# A helical minibinder against very short patch repair protein

The starting design is a 64-residue minibinder that lays two of its three helices against very short patch repair protein from Actinomycetes.

Starting design: MSDEEFEEKARYGMRKLVQQDPYDAREMARYLLQKYRAAGESEFRIRTVEEIVEEVDRYIESLQ

Target: METQRRKDTAPEVALRKILFAEGLRYRVNYKVPGAPHRTIDIAFPGRRVAVFIDGCFWHGCPEHGVAPKHNSQWWATKLAKNRQRDIETTALLKSQGWTVLRFWEHEDLDEETARVKSVIANR

Structure prediction before any mutation:
């Protein structure tokens, strides 16, 4: 059976629509406590659940990362910086009692939805 | 990757990166454009990255 990912060009919007249809109440672009210039894509603040949908292109996703044909150390350094920034944000949120879920934009929406629902049910 | 998928992923990914670090995002977009021009990448993909650079520049300008 084919997946249904082709319907949306904005992956986090596709997930939000499914979560909303399932009756879940979330906030979008919720500011990270203690780092107000960083945001959580989909937040459940009352349950302290944070969901990030990471774009593939500029983060070096194994399947869809697009690097210059002649990769340079400069590009590799930038990808590492992006990864480190995400690690730091996740650690900050976890230190504040949040459960953090991170998905690539290419991941299966049904699996993403099931994982979010499971986490919410346990909080 | 098709040109359509390239465009979709490049634009979505840049919007996400700009939300986290707009100046770093600009550096990466400009670097990729320079490399694509030097490598003779397709006009479609070069134009896509050009437009992304323009959008990021406008965003940063709006931050003053």
């Amino acid at each position: 059976m084919e997946t249904q990912r082709r319907k949306d060009t904005a992956p986090e919007v596709a997930l939000r629509k499914i979560l909303f249809a399932e009756g879940l109440r979330y906030r979008v672009n919720y500011k990270v406590p203690g780092a107000p210039h960083r945001t959580i894509d989909i937040a459940f603040p009352g349950r302290r659940v944070a969901v990030f949908i990471d774009g593939c292109f500029w983060h070096g996703c194994p399947e869809h990362g697009v690097a210059p044909k002649h990769n340079s150390q400069w590009w590799a350094t930038k990808l590492a910086k992006n990864r480190q920034r995400d690690i730091e944000t996740t650690a900050l949120l976890k230190s504040q009692g949040w459960t953090v879920l991170r998905f690539w934009e290419h991941e299966d929406l049904d699996e993403e939805t099931a994982r979010v629902k499971s986490v919410i049910a346990n909080r | 990757m098709s040109d359509e998928e390239f465009e979709e992923k490049a634009r979505y990914g840049m919007r996400k990166l700009v939300q986290q670090d707009p100046y770093d995002a600009r550096e990466m977009a400009r670097y990729l454009l320079q490399k694509y021009r030097a490598a003779g990448e397709s006009e479609f993909r070069i134009r896509t990255v050009e437009e992304i650079v323009e959008e990021v520049d406008r965003y940063i300008e709006s931050l003053q």

The binder's F6, A10, M14, L17, M28 and L32 gather around the target's aromatic pair F57 and W58, while helix 2 also covers target W74 and W75. Salt bridges flank this hydrophobic center. All structures and effects on binding described here are computed, not measured.

Each step mutates the parent sequence, the best design so far, and only an improvement replaces it.

## Step 1: Q19H and M28W

Binder Q19 grazes target H37 and D41, while M28 rests against target W58, W74, W75 and K78. The double mutant is predicted to bind more weakly. W28 trades target W74 for L79, and binder Y31 loses its hydrogen bond to target S72. The indole may be too bulky here, though Q19H could share the blame.

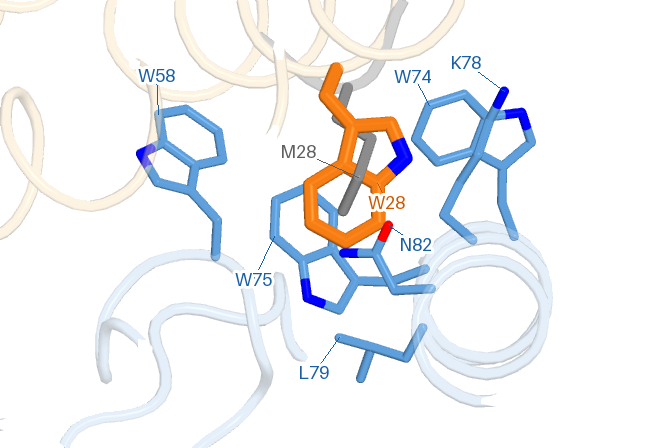
M28W near target W58, W74, W75 and L79, with the old side chain gray, the new one orange and target residues blue. In every panel, a dashed line is a polar contact in that particular model; the discussion ignores those that don't recur across predictions.

## Step 2: Y12L and K16R

On helix 1, Y12 contacts target A10, P11, G55 and E105 and hydrogen-bonds to E12; binder K16 pairs with target E12 and D41. This variant underperforms in silico. L12 reaches only target T9 and P11, and R16 keeps just the D41 salt bridge. Losing both polar links to target E12 may be the cost.

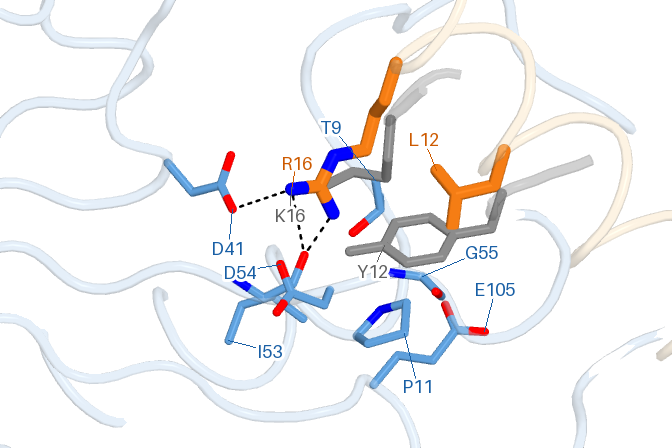
Y12L and K16R with target T9, P11, D41 and I53.

## Step 3: M1F

The binder's first residue leans on target H64. With phenylalanine there, predicted binding is weaker. The ring adds target V66, but binder Y12 loses its hydrogen bond to target E12, which may outweigh the extra packing.

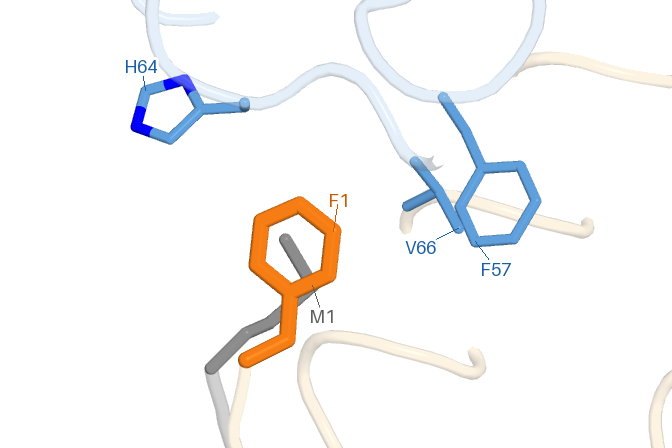
M1F beside target F57, H64 and V66.

## Step 4: D21G and D24A

Binder D21 forms a salt bridge with target R85, and D24 with target K78 and K81. Replacing both leaves predicted binding about the same. Those bridges vanish, so they may contribute little, as is common for ion pairs competing with water.

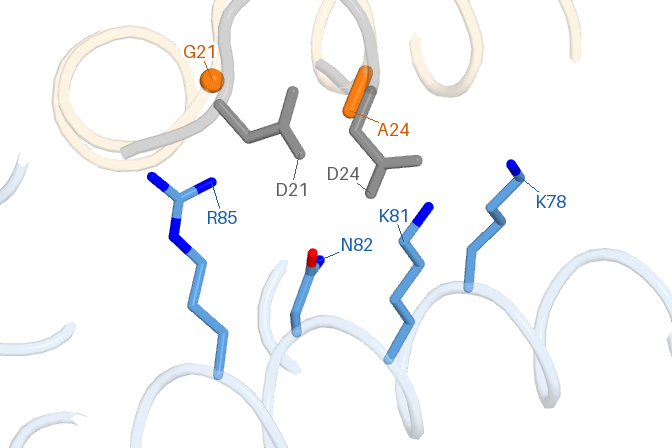
D21G and D24A near target K78, K81 and R85.

## Step 5: E41Q

E41, in a binder loop, pairs with target K69. The amide performs about as well as the acid in silico. Q41 makes no lasting contact, suggesting that this salt bridge is also dispensable.

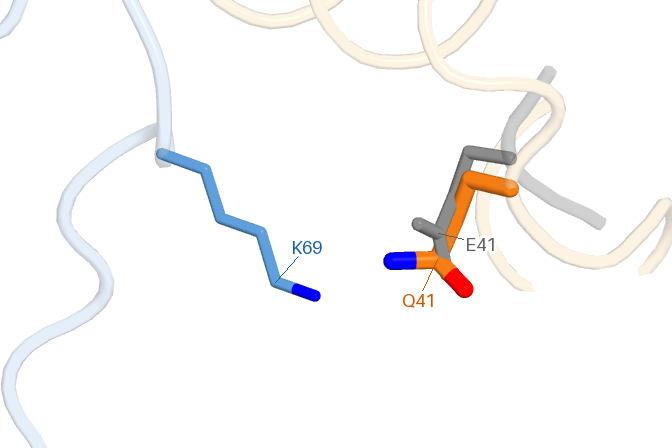
E41Q and target K69.

## Step 6: K9T, Q20F and D21N

Binder K9 lies along target F57 and H64 and pairs with E105. Q20 brushes target R85, the salt-bridge partner of binder D21. Together the mutations underperform in silico. T9 hydrogen-bonds to target E105 but loses H64, F20 finds target R38, and N21 gives up the bridge. Threonine's short reach may matter, but this step cannot isolate it.

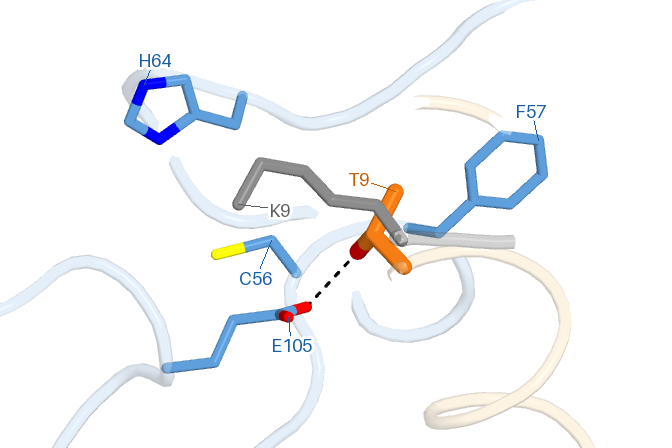
K9T among target C56, F57, H64 and E105.

## Step 7: E8L, Y12E and G13H

Binder E8 skims target T9, Y12 fills the patch around target P11, and G13 lies just at the surface of target G55 and W58. The triple mutant is predicted to bind more weakly. L8 makes no stable contact, the new glutamate sits near target E12, and H13 presses against target G55, F57 and W58. Binder A10 also loses its backbone hydrogen bond to W58. Charge repulsion and crowding are both plausible causes.

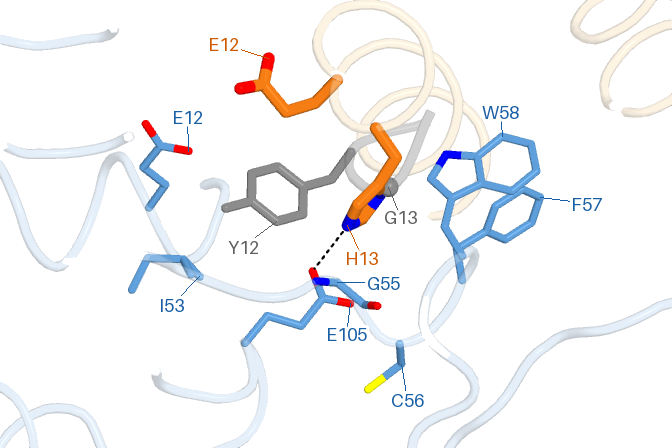
Y12E and G13H with target E12, G55, F57 and W58.

## Step 8: G13I

Here the binder glycine next to target G55 and W58 changes alone. Predicted binding is far weaker, and the binder can no longer be placed reliably. Helix 1 probably passes too close to the target to admit a branched side chain.

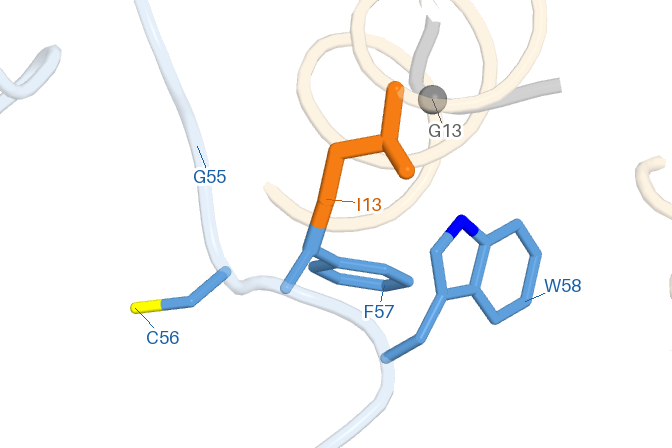
G13I near target G55, C56, F57 and W58.

## Step 9: K9M

Binder K9 offers its aliphatic stem to target F57 and H64 and its charge to E105. Methionine outperforms it in silico and enters the parent sequence. M9 packs against all three residues, and binder L17 gains target H59. The site appears to value a long nonpolar chain above the salt bridge.

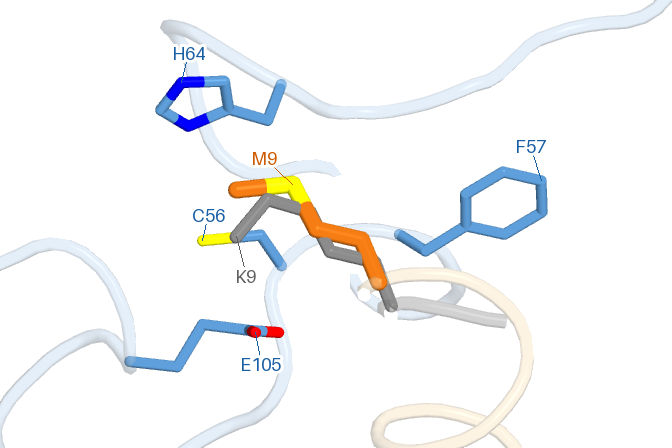
K9M among target C56, F57, H64 and E105.

## Step 10: R30K, K35D and A39E

On helix 2, K35 touches target P68, while R30 and A39 have no regular partners. This combination is predicted to bind more tightly, and all three mutations carry forward. K30 stays off the interface, D35 contacts target P68 and H70, and E39 meets target K69 and hydrogen-bonds to H70. A better grip on this target loop likely helps, although no single mutation can be credited.

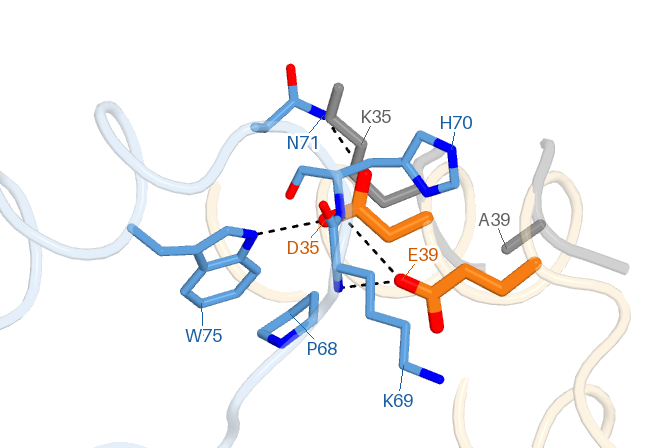
K35D and A39E along target P68, K69, H70 and N71.

## Step 11: M9T and Y31A

In the new parent sequence, M9 contacts target C56, H64 and E105, and Y31 covers target N71, W74 and W75. Shortening both weakens predicted binding. T9 touches target F57 and hydrogen-bonds to E105, while A31 keeps the tryptophans but loses target N71. Reduced packing at either site could be responsible.

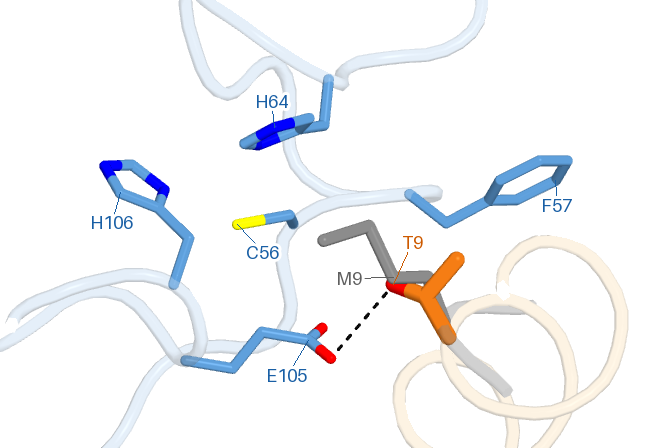
M9T with target C56, F57, H64 and E105.

## Step 12: Y12R

Binder Y12 spreads over the target's P11 patch, hydrogen-bonding to target E12 and the I53 backbone. Arginine comes out about even in silico, so tyrosine stays. R12 retains target A10 and P11 and forms a salt bridge with E105, which may compensate for the lost hydrogen bonds and packing.

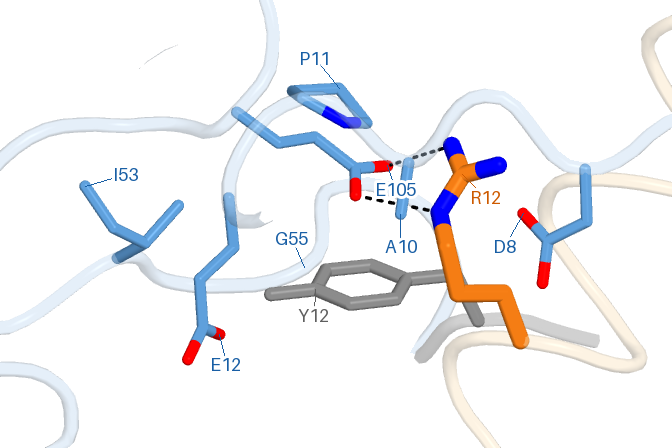
Y12R near target A10, P11, E12 and E105.

## Step 13: M9T

Binder M9, lodged against target C56, H64 and E105, is now mutated by itself. The variant underperforms in silico. T9 hydrogen-bonds to target E105 and the F57 backbone but misses C56 and H64. These polar contacts apparently cannot replace methionine's longer reach.

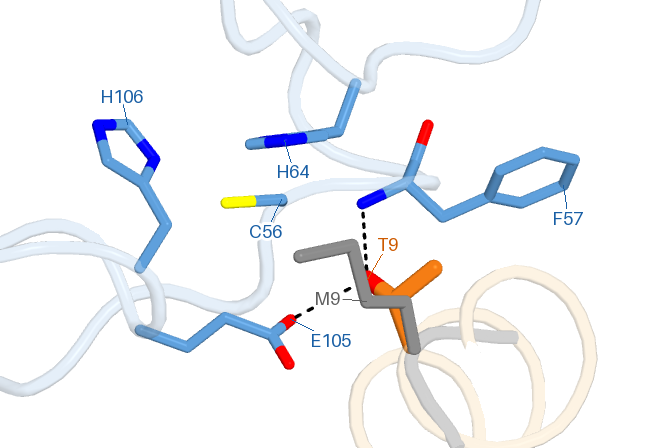
M9T beside target C56, F57, H64, E105 and H106.

## Step 14: D24E, E27G and M28G

Binder D24 and E27 pair with target K78, E27 also touches target W74, and M28 nestles among target W58, W74 and W75. The mutant is predicted to bind much more weakly. E24 bridges to target K78 and K81, but the glycines scarcely reach the tryptophans. Lost hydrophobic packing is a likely cause, and adjacent glycines may also destabilize helix 2.

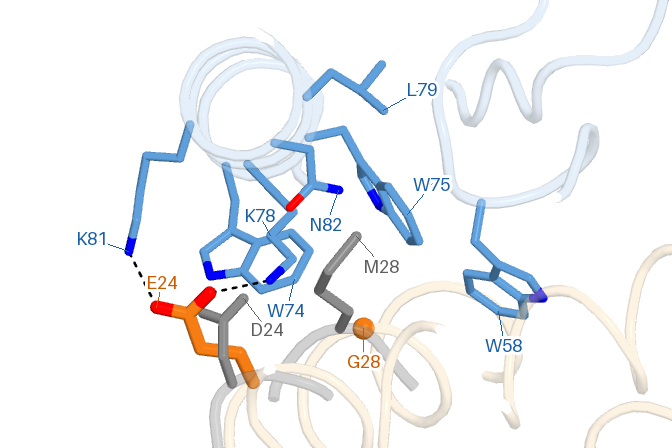
M28G and D24E with target W58, W74, W75, K78 and K81.

## Step 15: E8G and Y31M

Binder E8 has no consistent target contact, while Y31 lies over target N71, W74 and W75. The pair outperforms the parent sequence in silico and is kept. G8 remains unengaged, and M31 has the same partners as tyrosine. Elsewhere, binder M1 gains target F57 and E39 gains target P68, while M28 loses target W75. Flexible methionine may let the binder settle better, but the contacts give no clear explanation, and either mutation could contribute.

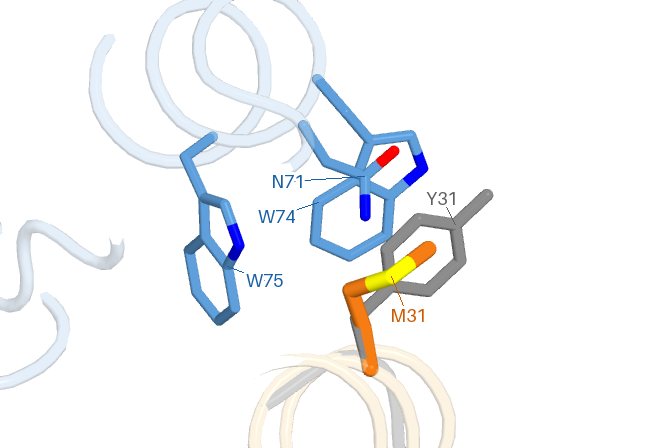
Y31M against target N71, W74 and W75.

## Step 16: A10I and L32F

Binder A10 touches target F57 and makes a backbone hydrogen bond to W58; L32 sits among target F57, W58, V66, P68 and W75. Enlarging both greatly weakens predicted binding. Their contacts persist, and I10 adds packing on target W58, yet binder M1 loses target H64 and L17 loses target H59. An already snug center may be overfilled.

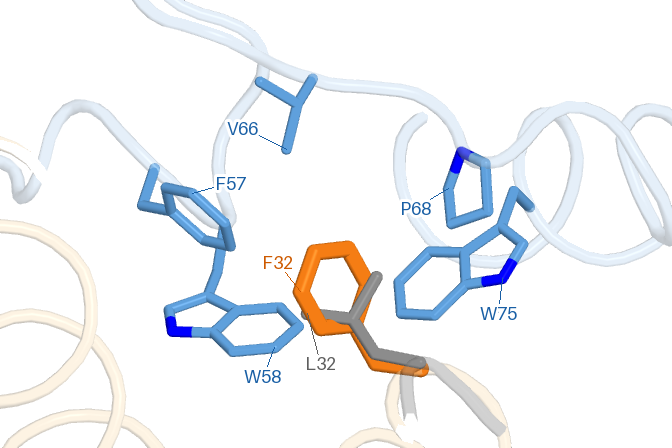
L32F among target F57, W58, V66, P68 and W75.

## The resulting design: E8G, K9M, R30K, Y31M, K35D and A39E

The best design comes from step 15 and is predicted to bind far more tightly than the start, with a confidently modelled interface.

Final sequence: MSDEEFEGMARYGMRKLVQQDPYDAREMAKMLLQDYRAEGESEFRIRTVEEIVEEVDRYIESLQ

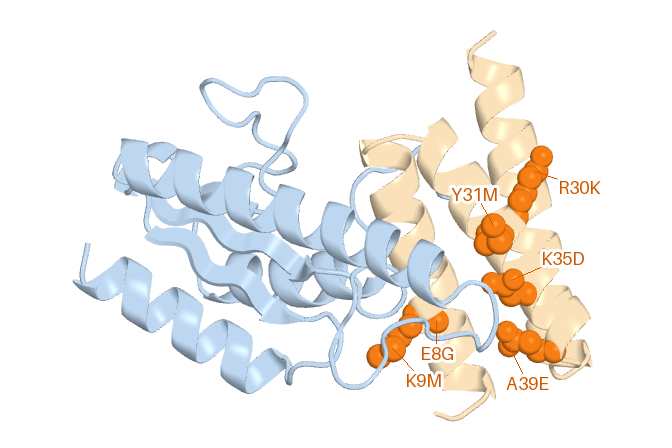
The final complex, with the target pale blue, the binder pale orange and the changed side chains as orange spheres.

## What this target wants

The predictions favor a closely fitted hydrophobic surface over target F57, W58, W74 and W75, supplied by binder F6, A10, M14, L17, M28, M31 and L32. At binder position 9, long, nonpolar methionine beats both lysine and threonine, and position 13 does best as glycine. Position 12 accepts tyrosine or arginine, beside a K16 that pairs with target E12 and D41. Acidic, hydrogen-bonding residues at 35 and 39 appear to suit the target loop from P68 to N71, whereas the salt bridges from binder 21, 24 and 41 seem optional.

The predictions disfavor bulk at binder position 13 and phenylalanine at position 1. On the less direct evidence of combined mutations, they also argue against enlarging 10, 28 or 32, stripping 27 and 28 to glycine, or placing an acid at 12 next to the target's E12.